# A nanobody against an RTX toxin-activating acyltransferase

A glutamate on one of the target's helices was the landmark of this site, an acidic side chain in the company of a tryptophan, a phenylalanine and a leucine. The target was an RTX toxin-activating lysine-acyltransferase from Gammaproteobacteria, and the binder was a 116-residue nanobody.

Target sequence: MNTIRVVCPSCFPDKDWSESEVLGSMVWLWHHDTLRQDATLPEIIGFLMPPIKLRQFILFYDSDRPIGYISWANFNATAESLYKKSHFNLLDNEQYWNCGDRTWIIDYFAPFGDYKKILNLSREMFPRSVVRFLKHKELQSKERTVFLYRGIDVSRAEMHSWDQKYPLGIE

Starting nanobody: QVQLVESGGGLVQPRGSLRLSCAASGFTGKPSRLSWYRQAPGKEREMVSTISIVLGYINYSDSVKGRFTISRDNAKNTVYLHMNSLKPEDTAVYYCNARQRRLSPWGQGTQVTVSS

A model of the two together, with the target as the first chain:
Amino acid sequence: MNTIRVVCPSCFPDKDWSESEVLGSMVWLWHHDTLRQDATLPEIIGFLMPPIKLRQFILFYDSDRPIGYISWANFNATAESLYKKSHFNLLDNEQYWNCGDRTWIIDYFAPFGDYKKILNLSREMFPRSVVRFLKHKELQSKERTVFLYRGIDVSRAEMHSWDQKYPLGIE
Amino acid sequence: QVQLVESGGGLVQPRGSLRLSCAASGFTGKPSRLSWYRQAPGKEREMVSTISIVLGYINYSDSVKGRFTISRDNAKNTVYLHMNSLKPEDTAVYYCNARQRRLSPWGQGTQVTVSS
Repeated sequence: MNTIRVVCPSCFPDKDWSESEVLGSMVWLWHHDTLRQDATLPEIIGFLMPPIKLRQFILFYDSDRPIGYISWANFNATAESLYKKSHFNLLDNEQYWNCGDRTWIIDYFAPFGDYKKILNLSREMFPRSVVRFLKHKELQSKERTVFLYRGIDVSRAEMHSWDQKYPLGIE
Repeated sequence: QVQLVESGGGLVQPRGSLRLSCAASGFTGKPSRLSWYRQAPGKEREMVSTISIVLGYINYSDSVKGRFTISRDNAKNTVYLHMNSLKPEDTAVYYCNARQRRLSPWGQGTQVTVSS
């Protein structure tokens, strides 16, 4: 019995979905986070609508309750270099959300604690992908920790080959 | 009680540099946004720079972009504004602002004067 429902237009291009319902569910999830609930409407729209319009997200429900989502960007080398810089602002740079073939998780959010569940499901849904994720230890940190995630069918050696084919820029 | 105290203002020559500090106290938890504003005589208060804690980005007004840098020291609850390549038009009282839920306190301001 699978109680997890997903909305992923890139995975299921023929299935009907609604941008306003997806936005509403994501904003509803933000409301349950003490920092995100203070976001302004321009911040919410600027951060959530680009991946929604581009179909670069997965939204997860436990039955009819949203539990979390993952959103991503597809960078070229220039956008990747800029994104790694401290406090790069995608809100003002919508053109970079889908400009290349270097996929990065931009947001990975599950305010009720379902992080591991939605990540594991995403690896099954994109079994042949390799993606990067930028983990910030502190705001203003010059140090960046880049993590690699791989789909369930990607070996560690294949992931390494991908990483070498798309080397992180110097800076 | 939530308080913001600016310091570091003063008189500086054109092309000079200055670092403003804003010490924050009395917040319960993290503010969602930290900002610097400035107000020149006879003008409205204008945004200089903002850190969005919720989204992890920094924004600058066009007039200071490339010259000013905002930063934060979580350990000291302090926000800085590093001002480089200062111009006479940067002369203003600089104010620190923070936001947390319904609270949006301001500091009392620190004067920056760039002489010719």

Every structure and every verdict on binding here came from prediction, not measurement. Residues are numbered sequentially along each chain, not by an antibody scheme.

That glutamate, target E43, began with a salt bridge to binder R33 in CDR1 and hydrogen bonds to S52 and Y57 in CDR2. Nearby, binder I53, V54 and L55 formed a hydrophobic loop tip. Each new design was made from, and compared with, the best so far, which we will call the working design.

## The CDR2 tip and the acidic patch

The first design combined K30T, L55S and R101L, and predicted affinity fell sharply. Binder L55 had rested against target W30, E43, F47 and L91, R101 had hydrogen-bonded to target Q37 and D38, and K30 had grazed target L35. The variant could not be placed reliably. Serine plausibly offered too little hydrophobic surface, although the other mutations may have contributed.

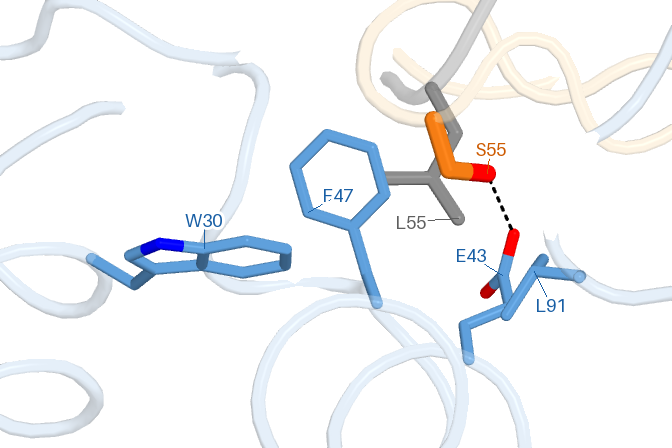
Binder L55S is shown with the old side chain in gray, the new one in orange, and target W30, E43, F47 and L91 in blue. Dashes in these pictures mark polar contacts in a single prediction; the text counts only contacts that most of the models share.

S32D, alone in CDR1, brought a large predicted loss. The serine had sat against target D38 and hydrogen-bonded to it. No dependable model of the new complex emerged, but an aspartate there would put like charges together, so repulsion was the likely cause.

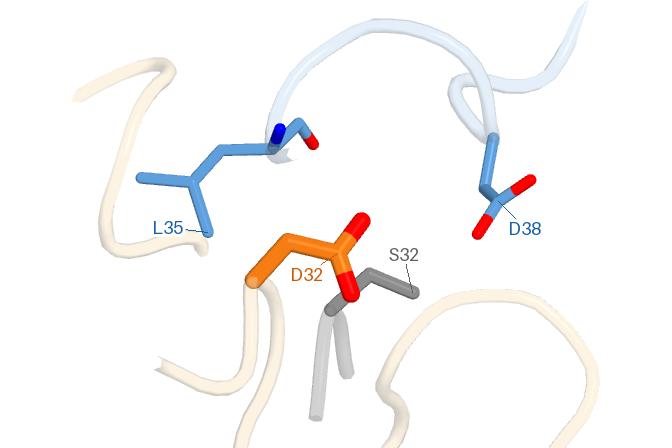
Binder S32D is shown beside target L35 and D38.

With R33K, predicted affinity held level. Lysine kept the salt bridge to target E43, suggesting that either positive side chain could serve. Elsewhere, binder S52 lost its hydrogen bond to E43, while binder N59 and S71 reached target N89 and Q140, respectively. The working design kept its arginine.

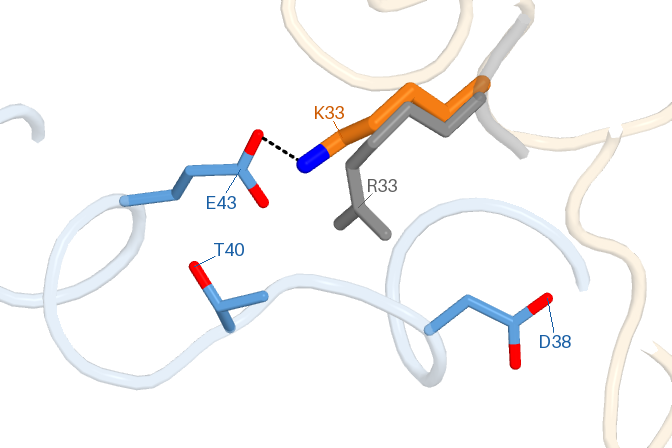
Binder R33K is shown with target D38, T40 and E43.

P31I, I58T and R101G, one in each CDR, together gave a predicted loss. Binder P31 had only brushed target L35, and I58 had skimmed target H87 and N89, whereas R101 had bonded to target Q37 and D38. With the new arrangement uncertain, the contacts could not single out a cause, and the starting design stayed.

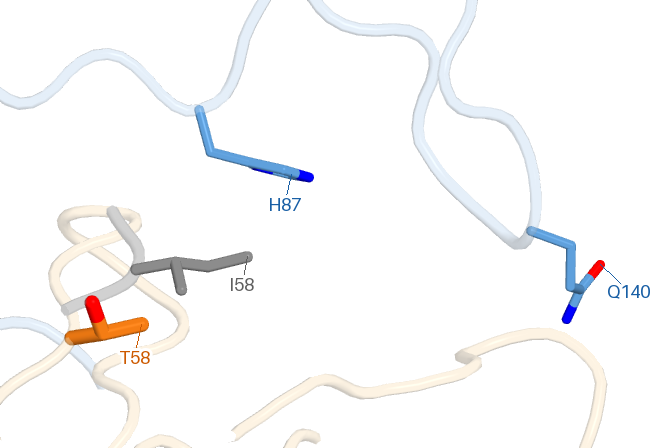
Binder I58T is shown near target H87 and Q140.

## Around target N89 and D92

Next came I53V, Y57H and N59Q, all in CDR2, and predicted affinity rose. Binder H57 gave up the tyrosine's hydrogen bond to target E43, stayed against N89 and L91, and added packing and a hydrogen bond with D92. The shorter ring perhaps placed its donor well for that aspartate. The backbone of binder L55 also bonded to target N89, while V53 loosened contact with target L35 and Q59 lost a faint touch on D92. All three mutations entered the working design.

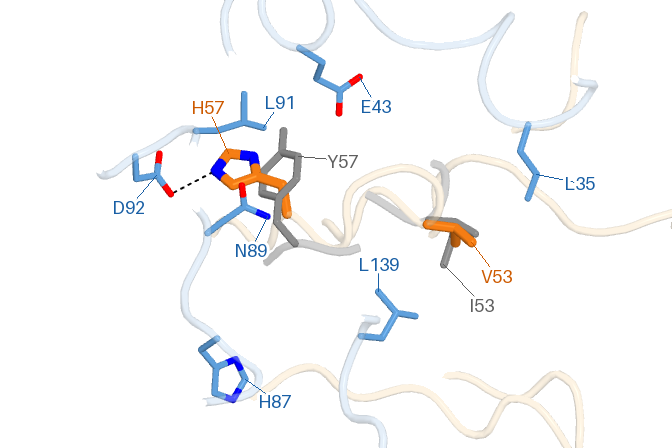
Binder Y57H and I53V are shown with target residues including L35, E43, N89, L91 and D92.

K30E, G56D and R101G produced a further predicted gain and were carried forward. Binder D56, where glycine had hardly met the target, made a backbone hydrogen bond to target N89 and a salt bridge with R144. Binder E30 remained marginal. G101 preserved the backbone bond to target D38, which needs no side chain. The new bonds made D56 an attractive explanation, but it was not tested alone.

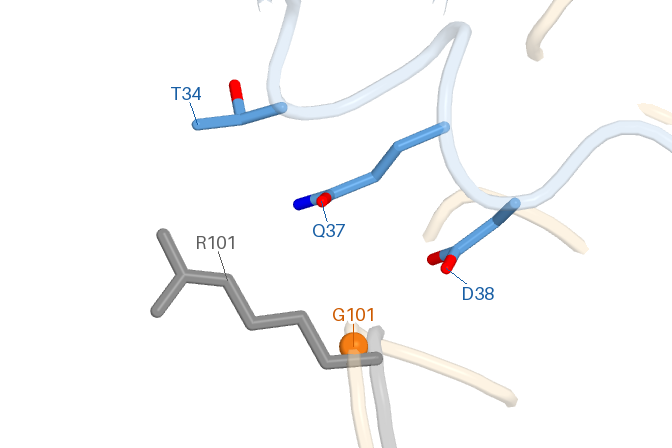
Binder R101G is shown beside target T34, Q37 and D38.

## Target L35 and R36

The design with V54Q, R99Y and G101Y suffered a steep fall in predicted affinity. Binder V54 had nestled against target L35 and R36, while R99 and G101 in CDR3 lay by target D38. No trustworthy placement was found. A polar side chain at the tip, or crowding by the tyrosines, could have been responsible.

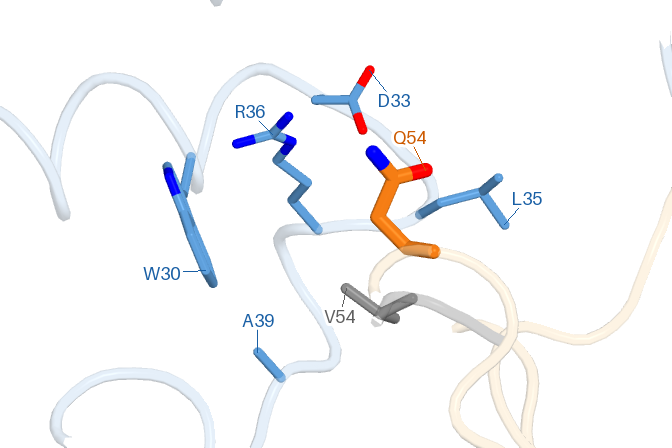
Binder V54Q is shown among target W30, D33, L35, R36 and A39.

V54E by itself lowered predicted affinity. The glutamate still lay against target L35 and R36, and even formed a salt bridge with R36. Its neighbors shifted, however: binder S32 traded packing on target D38 for L35, H57 replaced S52 in bonding to target E43, and L55 left target L91. The new charge pair apparently did not repay that rearrangement, and valine stayed.

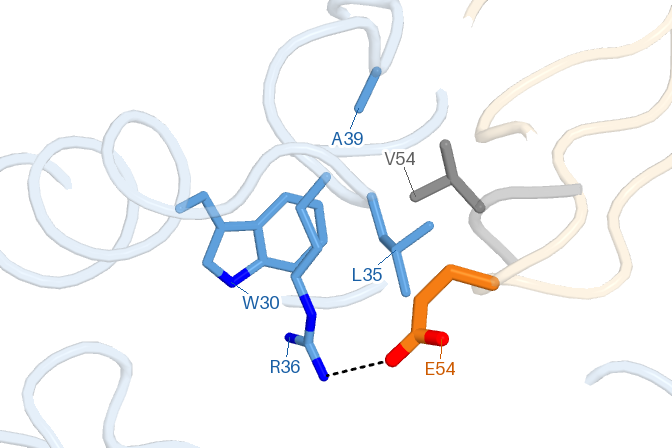
Binder V54E is shown with target W30, L35, R36 and A39.

## Across the site, from D92 to D38

Reverting one position with H57Y gave a predicted loss. Tyrosine regained its hydrogen bond to target E43 but let go of D92, and the backbones of binder L55 and D56 both lost their bonds to target N89. This comparison isolated the value of histidine, which seemed to let the loop settle against N89.

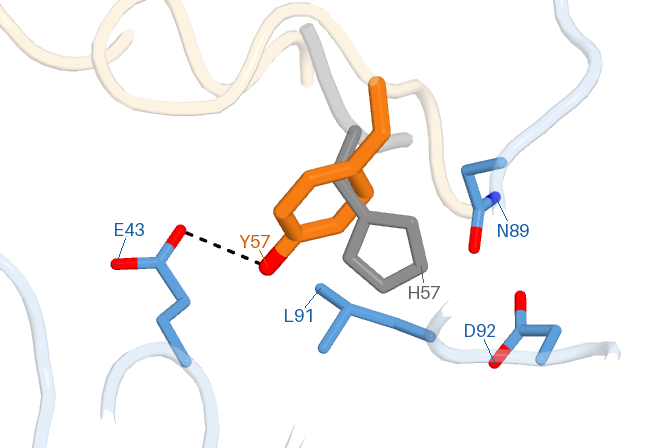
Binder H57Y is shown with target E43, N89, L91 and D92.

Predicted affinity dropped far with E30M, S32G and R99N. Binder E30 and R99 had been peripheral, whereas S32 had hydrogen-bonded to target D38. Removing that hydroxyl was the natural suspect, though the variant's position was too uncertain to check.

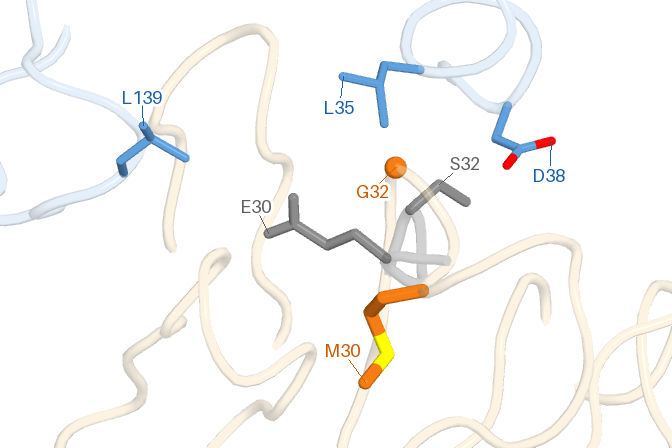
Binder S32G and E30M are shown near target L35, D38 and L139.

L55N, H57Y and Q100R led to a heavy predicted loss, with no clear binding geometry. H57Y had already been unfavorable alone. Asparagine at binder position 55 probably added to the cost by bringing a polar amide to target F47 and L91. Binder Q100 had scarcely reached target D38.

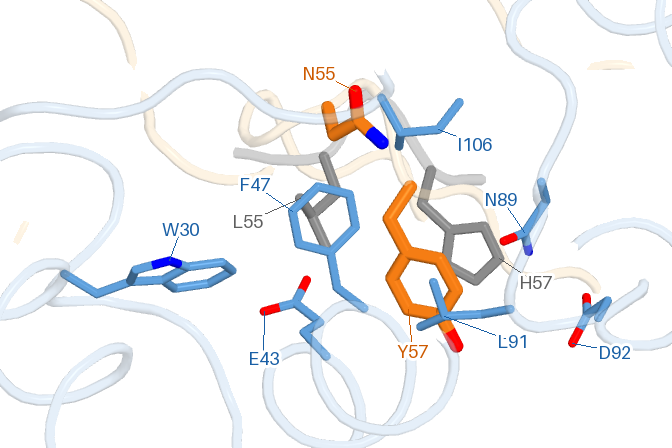
Binder H57Y and L55N are shown with target residues including W30, E43, F47, N89, L91 and D92.

For S32L, V54Y and D56S, the predicted loss was again large. The original residues had engaged target D38, L35 and R36, and N89 and R144, respectively. The new contacts could not be established, but leucine and tyrosine may have been too bulky, and serine lacked the charge to pair with R144.

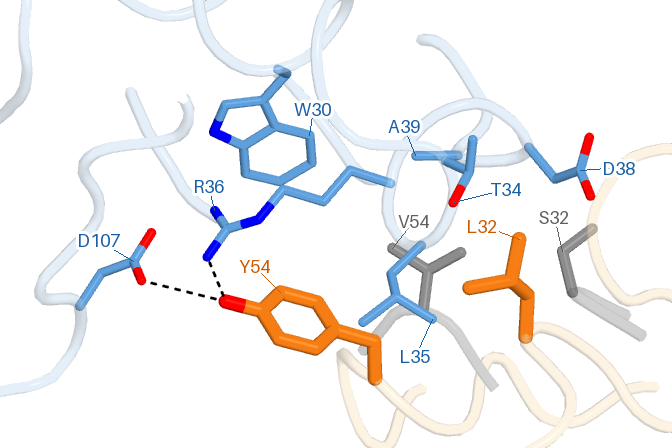
Binder V54Y and S32L are shown with target residues including W30, L35, R36, D38 and A39.

## Target E43 and its hydrophobic neighbors

A design carrying L34M, L55I and H57M sent predicted affinity far down. Binder L34 had made no lasting contact, L55 had leaned on target E43, F47 and L91, and H57 had bonded to target D92. Methionine could not replace that bond, which offered one explanation. Without a reliable structure or a separate test, isoleucine's role remained open.

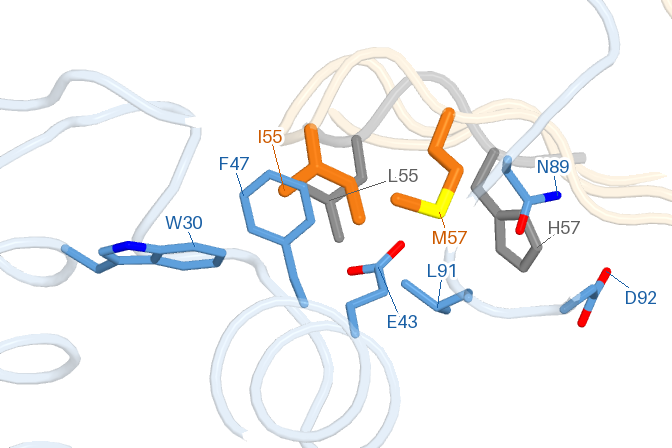
Binder L55I and H57M are shown with target W30, E43, F47, N89, L91 and D92.

R33Y, S52D and V54P also ended in a large predicted loss, leaving the working design unchanged. Binder R33 and S52 had both held target E43. The variant had no convincing placement, but removing a positive charge and adding a negative one beside that glutamate was probably costly. Proline may also have distorted the tip.

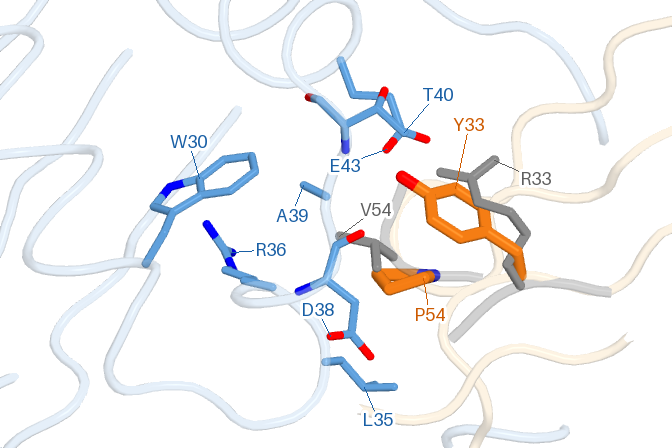
Binder V54P and R33Y, laid onto the earlier design's pose, are shown with target residues including L35, R36, D38 and E43.

The single mutation L55V raised predicted affinity and joined the working design. Valine kept the contacts with target E43 and L91 and the backbone bond to N89, while meeting W30 in place of F47. Binder V54 now reached target A39 as well. A shorter side chain that remained hydrophobic may have let the tip sit more snugly.

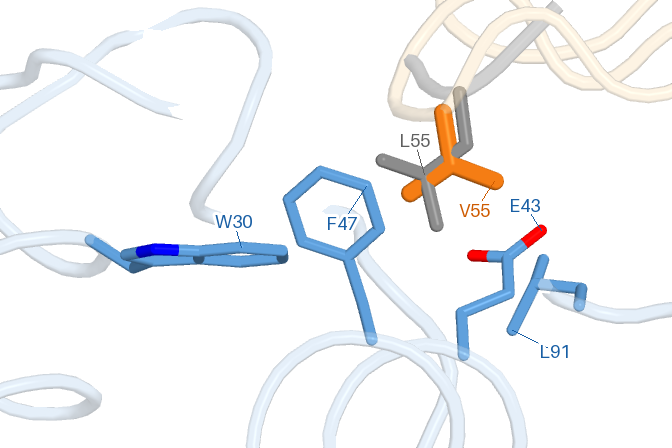
Binder L55V is shown among target W30, E43, F47 and L91.

## The edge at target L139

I51L, V53W and D56M left predicted affinity about where it was. All three new side chains lay against target L139, with W53 giving up L35. Binder M56 also met target K137 and kept the backbone bond to N89, and R33 gained a bond to the backbone of target D38. Binder V54, however, lost target L35 and R36, perhaps cancelling these additions. The mutations were not kept.

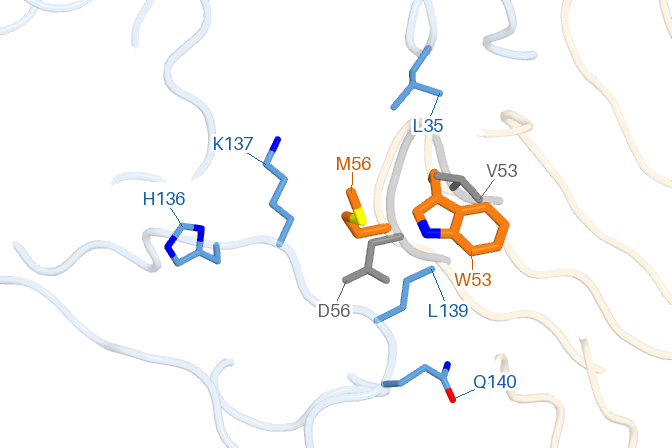
Binder D56M and V53W are shown with target L35, H136, K137, L139 and Q140.

## The whole interface

The best design overall was the one completed by L55V, which also carried K30E, I53V, G56D, Y57H, N59Q and R101G. It showed a large predicted gain over the start, with moderate confidence in the modelled interface.

Final nanobody: QVQLVESGGGLVQPRGSLRLSCAASGFTGEPSRLSWYRQAPGKEREMVSTISVVVDHIQYSDSVKGRFTISRDNAKNTVYLHMNSLKPEDTAVYYCNARQGRLSPWGQGTQVTVSS

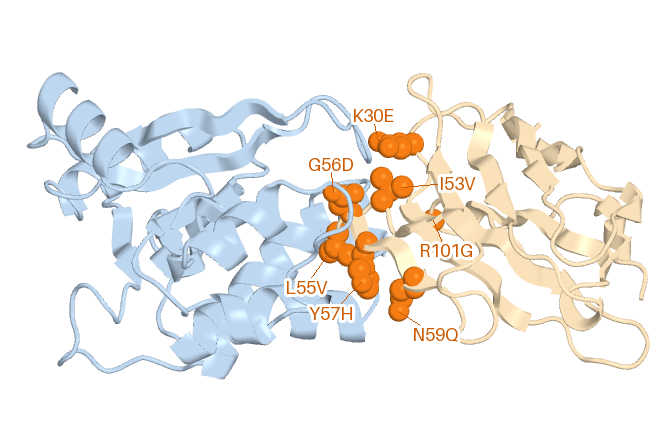
The whole final complex is shown with the target in pale blue, the binder in pale orange, and side chains that differ from the start as orange spheres.

So what did this target want? At its acidic patch, the predictions favored a small hydrogen-bonding serine at binder position 32 for target D38, and a positive charge at 33, accompanied by S52, for target E43. At the CDR2 tip they favored compact hydrophobic residues, with V54 against target L35, R36 and A39, and V55 against target W30, E43 and L91. They preferred histidine to tyrosine at 57, reaching target D92.

Binder positions 56 and 101 seemed to work mainly through their backbones, since each kept its bond with a different residue in place, and the salt bridge to target R144 did not persist in the final model. The predictions argued against acidic side chains at 32 and 54 and, less directly because those mutations came in groups, against bulk at either position, an acid at 52, or a polar residue at 55.